# Minibinder variants against an ArsR family transcriptional regulator

The target was an ArsR family transcriptional regulator.

Target sequence: MSGTDISAADAGPFAEQRRLFKLLSQDTRHLIIQELLGHPTHLMSLAELEYMTGKSQAAIKDQLETLIDAGLLARYTYEPSEGKRDLPSQFYGFTERGVEVLHDYKYLRGLPVARALYENTRKTEKIGRHESAPRPELPDAVAEALTFDEPDLTARN

Starting binder sequence: MDLDYRREWTLLILRWRLKKLRENGGDKMPEILSLSKHTARQRAEDVGDPEPFEREVREFENS

Co-folded model of the target and the binder:
């Protein structure tokens, strides 16, 4: 452990809470987090994020880099789709640290709401194809943290 | 005095989910709102102060 870690530890949980609040409360970053929580695979391509958030590609890219640099998200590559014109190969999703932060702050209790809102949003044919595209599996710890019991909303027809 | 960022964080999430629900709720709005109230109530119990969360839901239902 390096000596520079003492400053982060001495800043205490309140300084870290304040930093995380600012990180996660920015409008576009907040949208990205909520859409990832609701997505059935918890992995989204850039096109999916642009559509579901309604933000420009440039804004999404900038905010994804910020969340990746903070260690909350990662880029996951599905190598079998690389080079194929009509399939995404790069997806964004939570890291183990990302889900630990969300768990500690009780974000994950909202997974059923986030899923219901995601499912209730109309999607274009292109976005439906991206949603169905093959993609990597999340690390086991991340996938387990994102598992939840589905509410009884699915029988409404 | 120490600011409870967990409470403010949970309120931010609730407000945003209610806004999303208003934009996309449709025929399933009552069910999704009920689910959102349940999760907000669980969170309010964790932070020991339910009134701000109940106020947000009340304001959403009245707007």
């Amino acid at each position: 452990m390096s000596g520079t870690d003492i400053s982060a530890a001495d800043a205490g949980p309140f300084a870290e809470q304040r930093r995380l609040f600012k990180l996660l409360s920015q409008d576009t970053r907040h949208l990205i987090i909520q859409e990832l929580l609701g997505h059935p695979t918890h992995l989204m391509s850039l096109a999916e994020l642009e559509y579901m958030t309604g933000k420009s590609q440039a804004a999404i890219k900038d905010q994804l880099e910020t969340l990746i640099d903070a260690g909350l998200l990662a880029r996951y590559t599905y190598e079998p789709s690389e080079g194929k014109r009509d399939l995404p190969s790069q997806f964004y999703g939570f890291t183990e640290r990302g889900v630990e932060v969300l768990h500690d702050y009780k974000y994950l209790r909202g997974l059923p709401v986030a899923r219901a809102l995601y499912e209730n949003t109309r999607k274009t044919e292109k976005i439906g194809r991206h949603e169905s595209a093959p993609r990597p599996e999340l690390p086991d710890a991340v996938a387990e943290a994102l598992t939840f019991d589905e509410p009884d909303l699915t029988a409404r027809n | 005095m120490d600011l409870d960022y967990r409470r403010e964080w949970t309120l931010l999430i609730l407000r945003w989910r209610l806004k999303k629900l208003r934009e996309n709720g449709g025929d399933k709005m009552p069910e999704i709102l009920s689910l959102s109230k349940h999760t907000a109530r669980q969170r309010a119990e964790d932070v020991g102060d339910p009134e701000p969360f109940e106020r947000e839901v009340r304001e959403f239902e009245n707007s």

All structures and binding outcomes described here were predicted by computation, and none was measured.

## The binder's two helices

The first variant, I13Q/W16F, left the calculated ranking essentially unchanged. The starting binder could not be placed reliably on the target, so there were no earlier contacts to compare. In the variant's first helix, Gln13 lay against target Tyr107, and Phe16 against target His30 and Leu31. These contacts brought no clear advantage, and the start remained the running best.

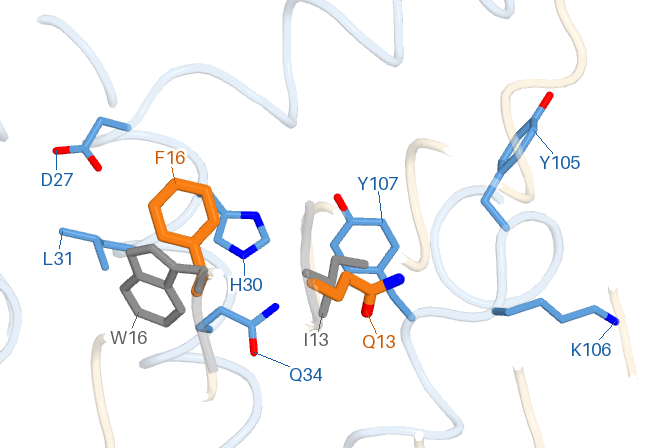
I13Q/W16F, with old side chains in gray, new ones in orange and target residues, including His30, Leu31 and Tyr107, in blue. Dashes in these pictures mark polar contacts in a single prediction; some don't hold up in repeat predictions, and the text doesn't count them.

K28N, in the second helix, was neither favored nor disfavored by the calculation. It replaced a long, positively charged side chain with a short neutral amide, but the binder's placement was uncertain with either residue. The mutation was dropped.

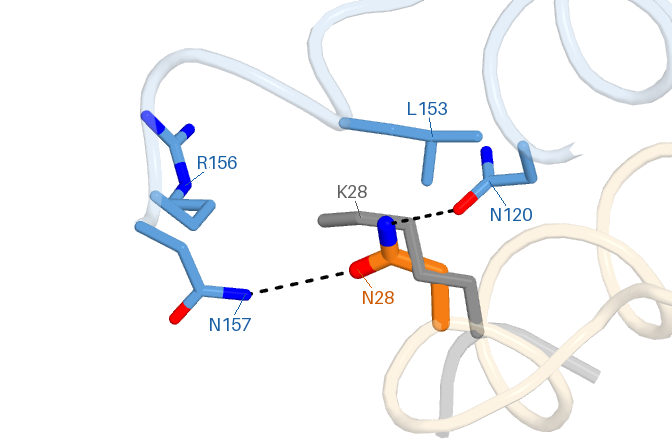
K28N with target Asn120, Leu153, Arg156 and Asn157.

With Y5I/S34R, the modelled interface improved, and the pair entered the running best. The binder now had a defined pose, with its Ile5 resting against target Gln17, Arg18 and Phe21. A compact hydrophobic residue plausibly suited the phenyl ring and the aliphatic stems of its polar neighbors. Binder Arg34 found no consistent partner, which pointed to Ile5, although neither mutation was tested alone.

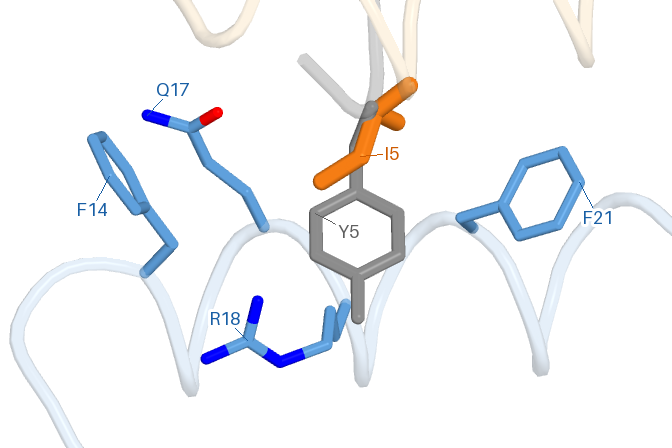
Y5I with target Phe14, Gln17, Arg18 and Phe21.

The calculation favored E31A, which was carried forward. In the second helix, binder Glu31 had only grazed target Leu153, whereas alanine packed against it, and binder Leu35 gained contact with target Pro112. Removing a carboxylate from beside a nonpolar side chain may have let this helix settle more closely.

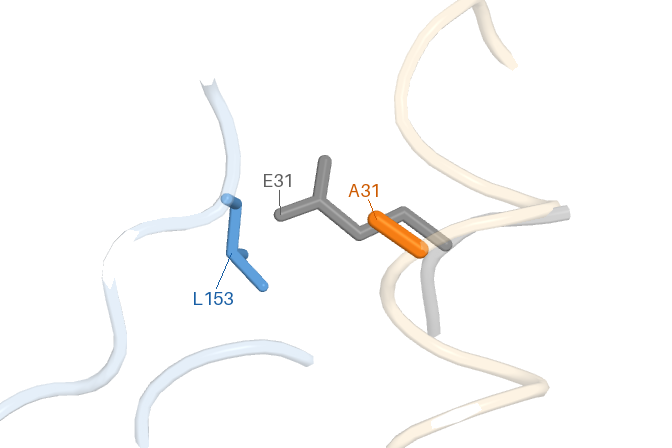
E31A with target Leu153.

## The first helix and the amino terminus

K20I made the modelled interface deteriorate sharply and was rejected. Binder Lys20 had formed a salt bridge with target Glu35 and a hydrogen bond to the backbone of target Met52, while leaning on target Leu117. Isoleucine kept the Leu117 contact and reached target Leu31, but could supply neither polar bond. Binder Trp16 also slipped away from target Gln34 and Leu117. New contacts elsewhere apparently could not replace the lysine's charged tip.

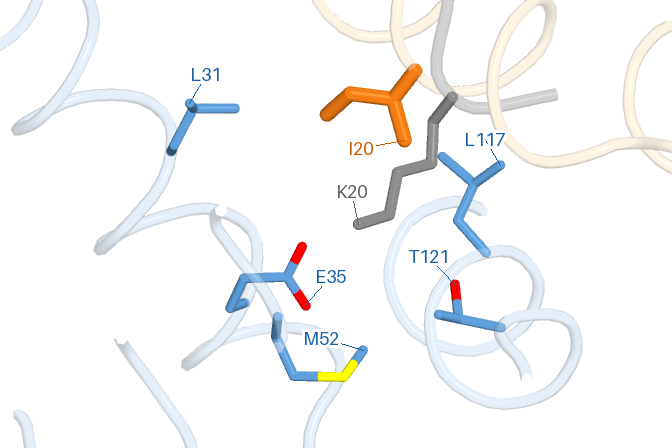
K20I with target Leu31, Glu35, Met52 and Leu117.

E8M/T10I was strongly disfavored by the calculation and was not kept. Binder Met8 lay on target Phe21, as Glu8 had. Binder Thr10 had hydrogen-bonded to target Tyr107, but Ile10 made no lasting contact. Farther along the helix, binder Trp16 parted from target Leu117, and binder Lys20 from the backbone of target Met52. The helix may have shifted, though the cost could not be assigned to either mutation.

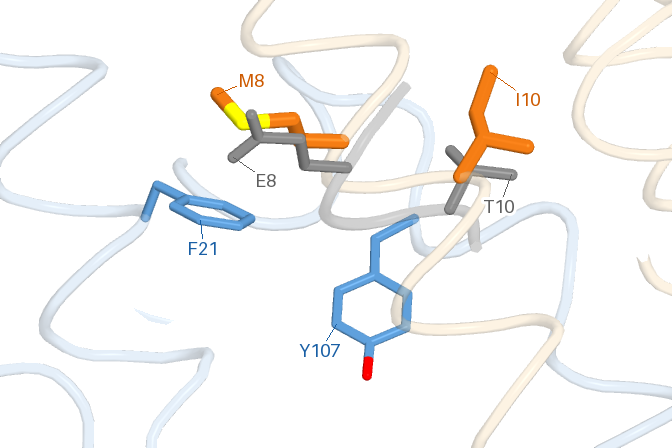
E8M/T10I with target Phe21 and Tyr107.

M1L made no appreciable difference to the calculation. At the binder's amino terminus, Met1 had touched target Phe14, while leucine lay against target Gln17 and Tyr105. This end of the chain seemed able to trade one resting place for another, and the running best kept methionine.

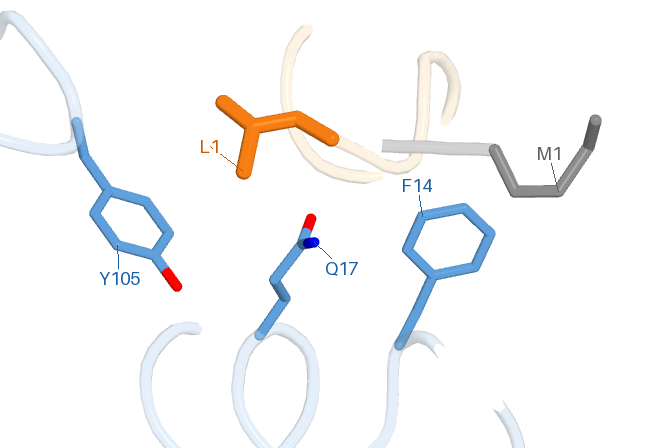
M1L, with the old binder laid onto the new pose, alongside target Phe14, Gln17 and Tyr105.

## The surfaces around target Leu117 and His30

The modelled interface deteriorated markedly with I32M, which was discarded. From the second helix, binder Ile32 had fitted among target Ala116, Leu117, Asn120 and Leu153. Methionine retained only Ala116 and Leu117, and binder Lys20 lost its hydrogen bond to target Met52. Since both side chains are hydrophobic, the difference probably lay in shape, with a flexible, unbranched chain filling the site less well.

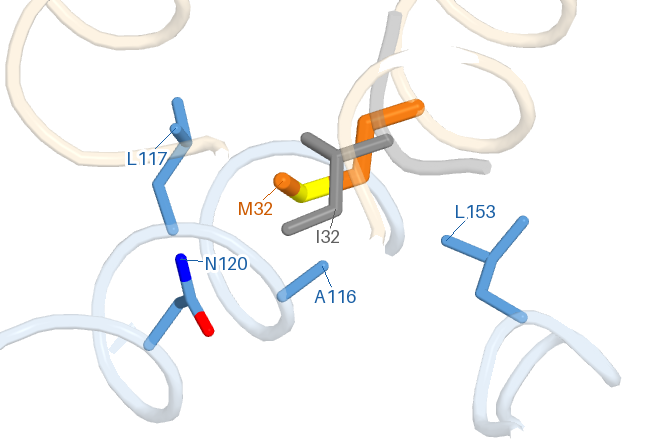
I32M with target Ala116, Leu117, Asn120 and Leu153.

T10L/L12H was heavily disfavored by the calculation and was set aside. In the running best, binder Thr10 hydrogen-bonded to target Tyr107, and binder Leu12 sat against target Ser25 and His30. The variant could not be positioned with confidence. A polar imidazole may have fitted poorly where leucine had packed, but its effect could not be separated from the loss of threonine.

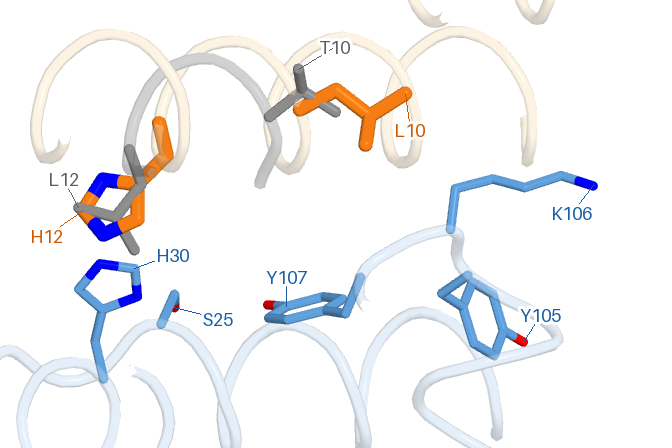
T10L/L12H with target Ser25, His30 and Tyr107.

S36I improved the modelled interface greatly and joined the running best. Binder Ser36, in the second helix, had just brushed target Val113, and isoleucine made similarly light contact with target Val113 and Leu117. So small a change in contacts did not explain the size of the gain. Isoleucine may have matched the nonpolar surroundings better than a hydroxyl did, or steadied the binder's own fold.

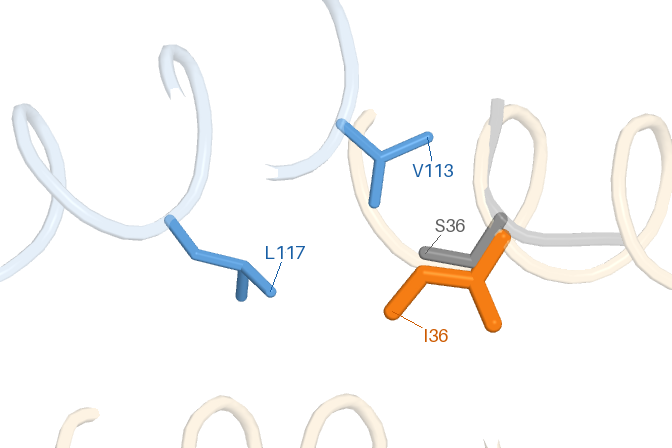
S36I with target Val113 and Leu117.

The calculation disfavored W16L, so tryptophan stayed. From the first helix, binder Trp16 had spanned target His30, Leu31, Gln34 and Leu117, of which leucine reached only His30. Hydrogen bonds appeared from binder Arg17 to target Gln34 and from binder Asn24 to target Thr121, while other contacts along the helix lapsed. The broad indole seemed to bridge a surface too wide for leucine.

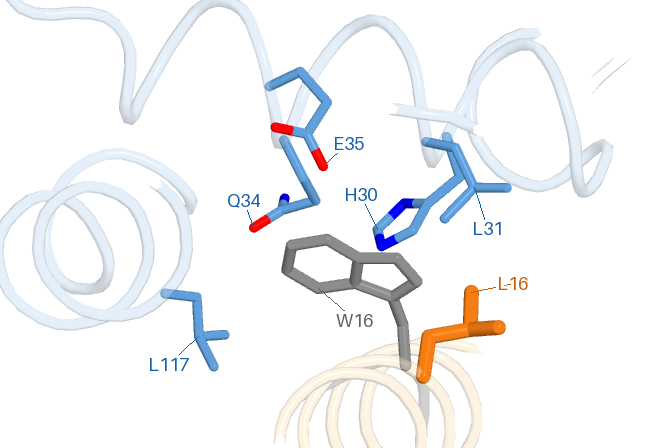
W16L with target His30, Leu31, Gln34 and Leu117.

Under R17L/I32K the modelled interface deteriorated severely, and neither mutation was retained. Binder Arg17 had lain across target Val113 and Leu117, with binder Ile32 in the adjoining site by target Ala116. The variant had no dependable pose. Placing a lysine charge in that largely nonpolar site was a likely cause, although a contribution from binder Leu17 could not be excluded.

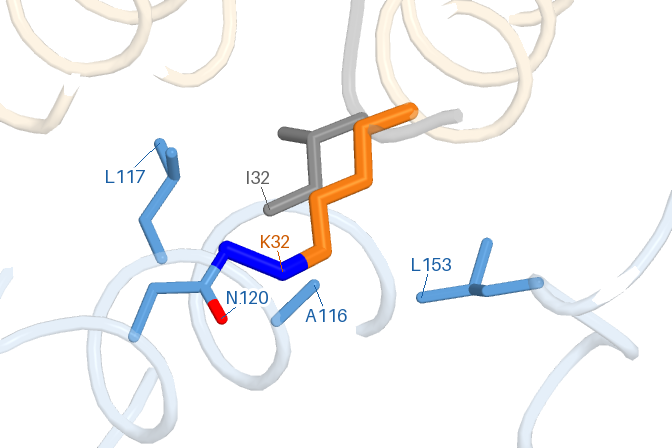
I32K with target Ala116, Leu117, Asn120 and Leu153.

I32F was strongly disfavored by the calculation, leaving isoleucine in place. The phenyl ring touched target Ala116 and Asn120 but missed Leu117 and Leu153. Binder Leu21 also left target Leu117, and the backbone of binder Gly25 lost its hydrogen bond to target Asn120. The bulkier residue may have pushed the neighboring part of the binder away.

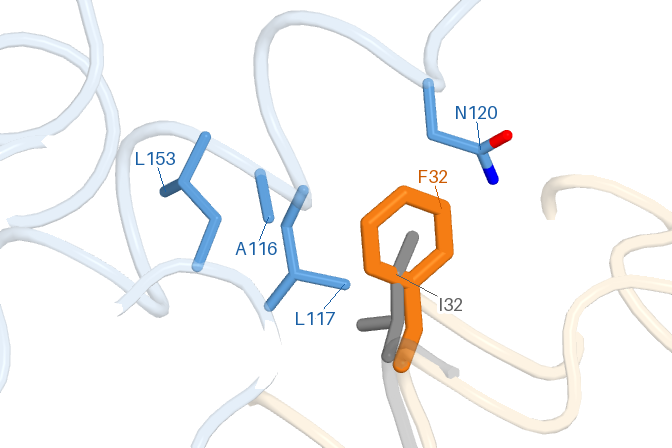
I32F with target Ala116, Leu117, Asn120 and Leu153.

## The aromatic patch and the interface margins

With W9F, the modelled interface was about as good as before, and the running best stood. Phenylalanine met the same target residues as binder Trp9: Phe21, Leu24, Tyr105 and Tyr107. Binder Thr10 lost its hydrogen bond to target Tyr107, and binder Ile13 its contact with target Gln34. Neither those interactions nor the larger ring appeared essential.

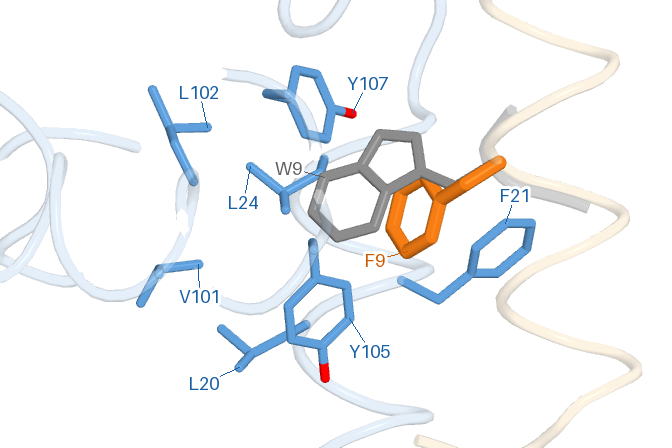
W9F with target Phe21, Leu24, Tyr105 and Tyr107.

The calculation was indifferent to R34N, and arginine was retained. Binder Arg34 by now rested against Asn157 at the end of the target chain, whereas asparagine had no stable partner. That peripheral contact seemed to matter little, consistent with Ile5 having been the more useful half of Y5I/S34R.

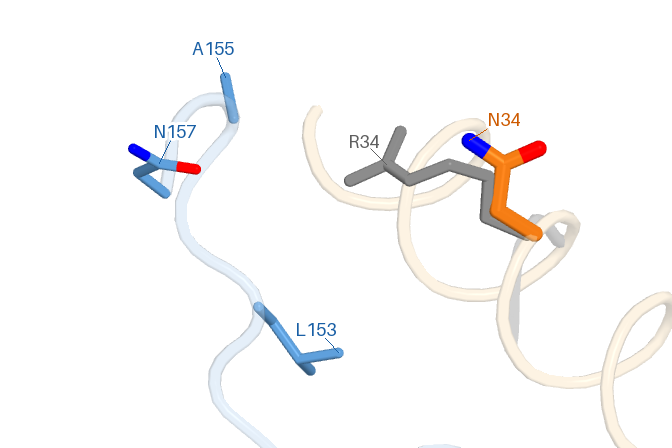
R34N with target Leu153, Ala155 and Asn157.

R17T came out level with the running best and was not adopted. Like binder Arg17, threonine lay against target Val113 and Leu117, while binder Thr10 and Ile13 gave up the same contacts as in W9F. Facing these nonpolar residues, the position apparently needed neither the length nor the charge of arginine.

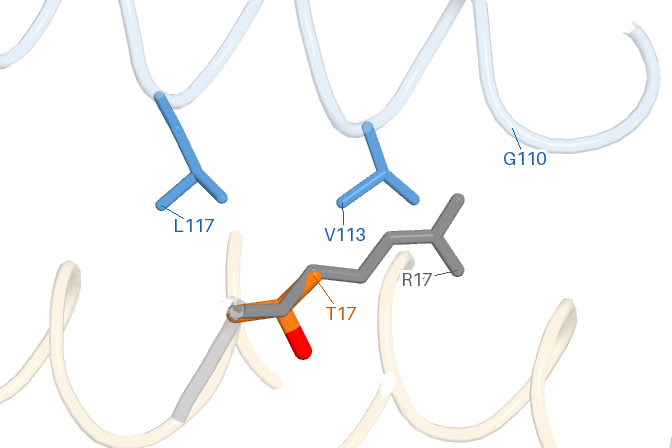
R17T with target Gly110, Val113 and Leu117.

W9A/R17A was favored by the calculation and became the running best. Binder Ala9 kept only Phe21 of the target's aromatic patch, and binder Ala17 scarcely reached target Val113 and Leu117. Binder Thr10, Ile13 and Trp16 lost contacts with target Tyr107, Gln34 and Leu31, respectively. In exchange, binder Ile5 reached target Tyr105, and binder Arg6 packed against target Lys106 despite their like charges. Trimming bulky side chains may have let the first helix reseat, but the contacts did not clearly explain the gain, and neither alanine could be credited alone.

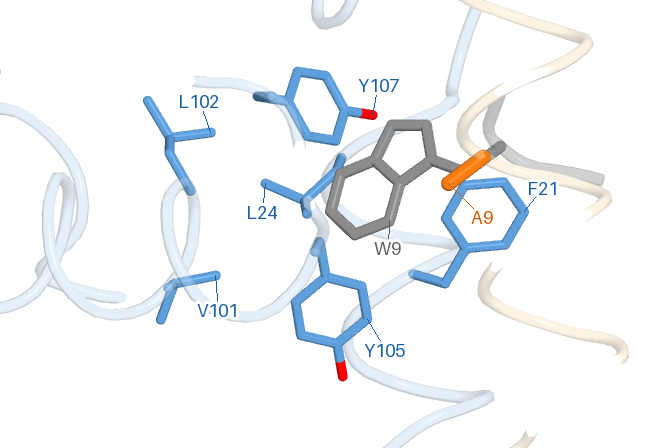
W9A with target Phe21, Leu24, Tyr105 and Tyr107.

After A31Y, the modelled interface neither improved nor deteriorated appreciably, so alanine stayed. Tyrosine packed against target Leu153 as binder Ala31 had, and binder Arg34 and His38 also met that leucine. With both a small and a large uncharged residue accepted, the earlier gain at this position probably owed more to removing glutamate than to reducing size.

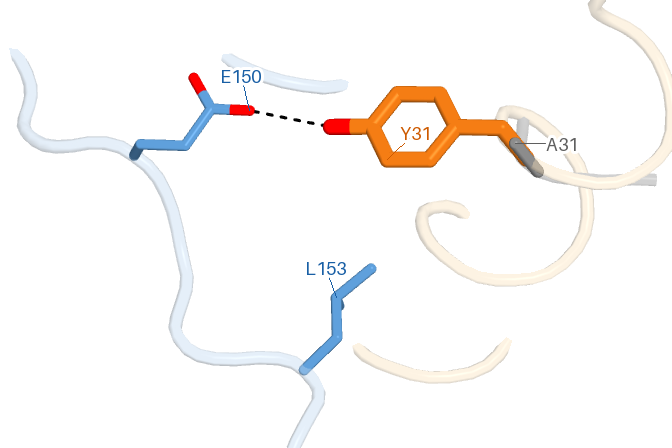
A31Y with target Glu150 and Leu153.

## The interface as a whole

The best design overall carried Y5I/W9A/R17A/E31A/S34R/S36I, and the calculation favored it strongly over the start.

Final binder sequence: MDLDIRREATLLILRWALKKLRENGGDKMPAILRLIKHTARQRAEDVGDPEPFEREVREFENS

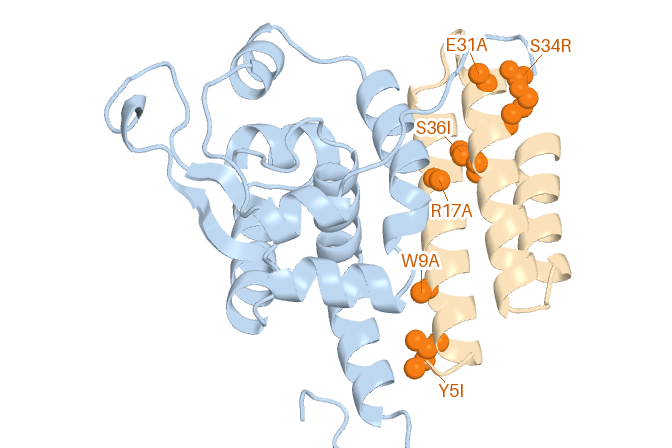
The final complex, with the target in pale blue, the binder in pale orange and side chains that differ from the start as orange spheres.

The predictions favored a binder that laid nonpolar side chains along the target's helices and flanked them with complementary charges. In the final model, binder Ile5, Ala9 and Leu12 gathered around target Phe21, while binder Trp16, Leu21 and Ile32 converged on target Leu117. Binder Glu8, Lys20 and Asp46 formed salt bridges with target Arg18, Glu35 and Arg109, respectively, although only Lys20 was probed by a single mutation.

The clearest predicted preferences in the binder were for a broad aromatic ring at position 16, a long cationic side chain at 20, an uncharged residue at 31, and isoleucine at both 32 and 36. Isoleucine at 5 and alanines at 9 and 17 were favored as parts of paired changes, and positions 1 and 34 tolerated substitution. The calculations argued against shrinking Trp16 to leucine, trading Lys20 for a hydrophobic residue, or replacing Ile32 with a more flexible, bulkier or, probably, charged side chain. They also advised caution at positions 8, 10 and 12, where paired mutations sharply weakened predicted binding.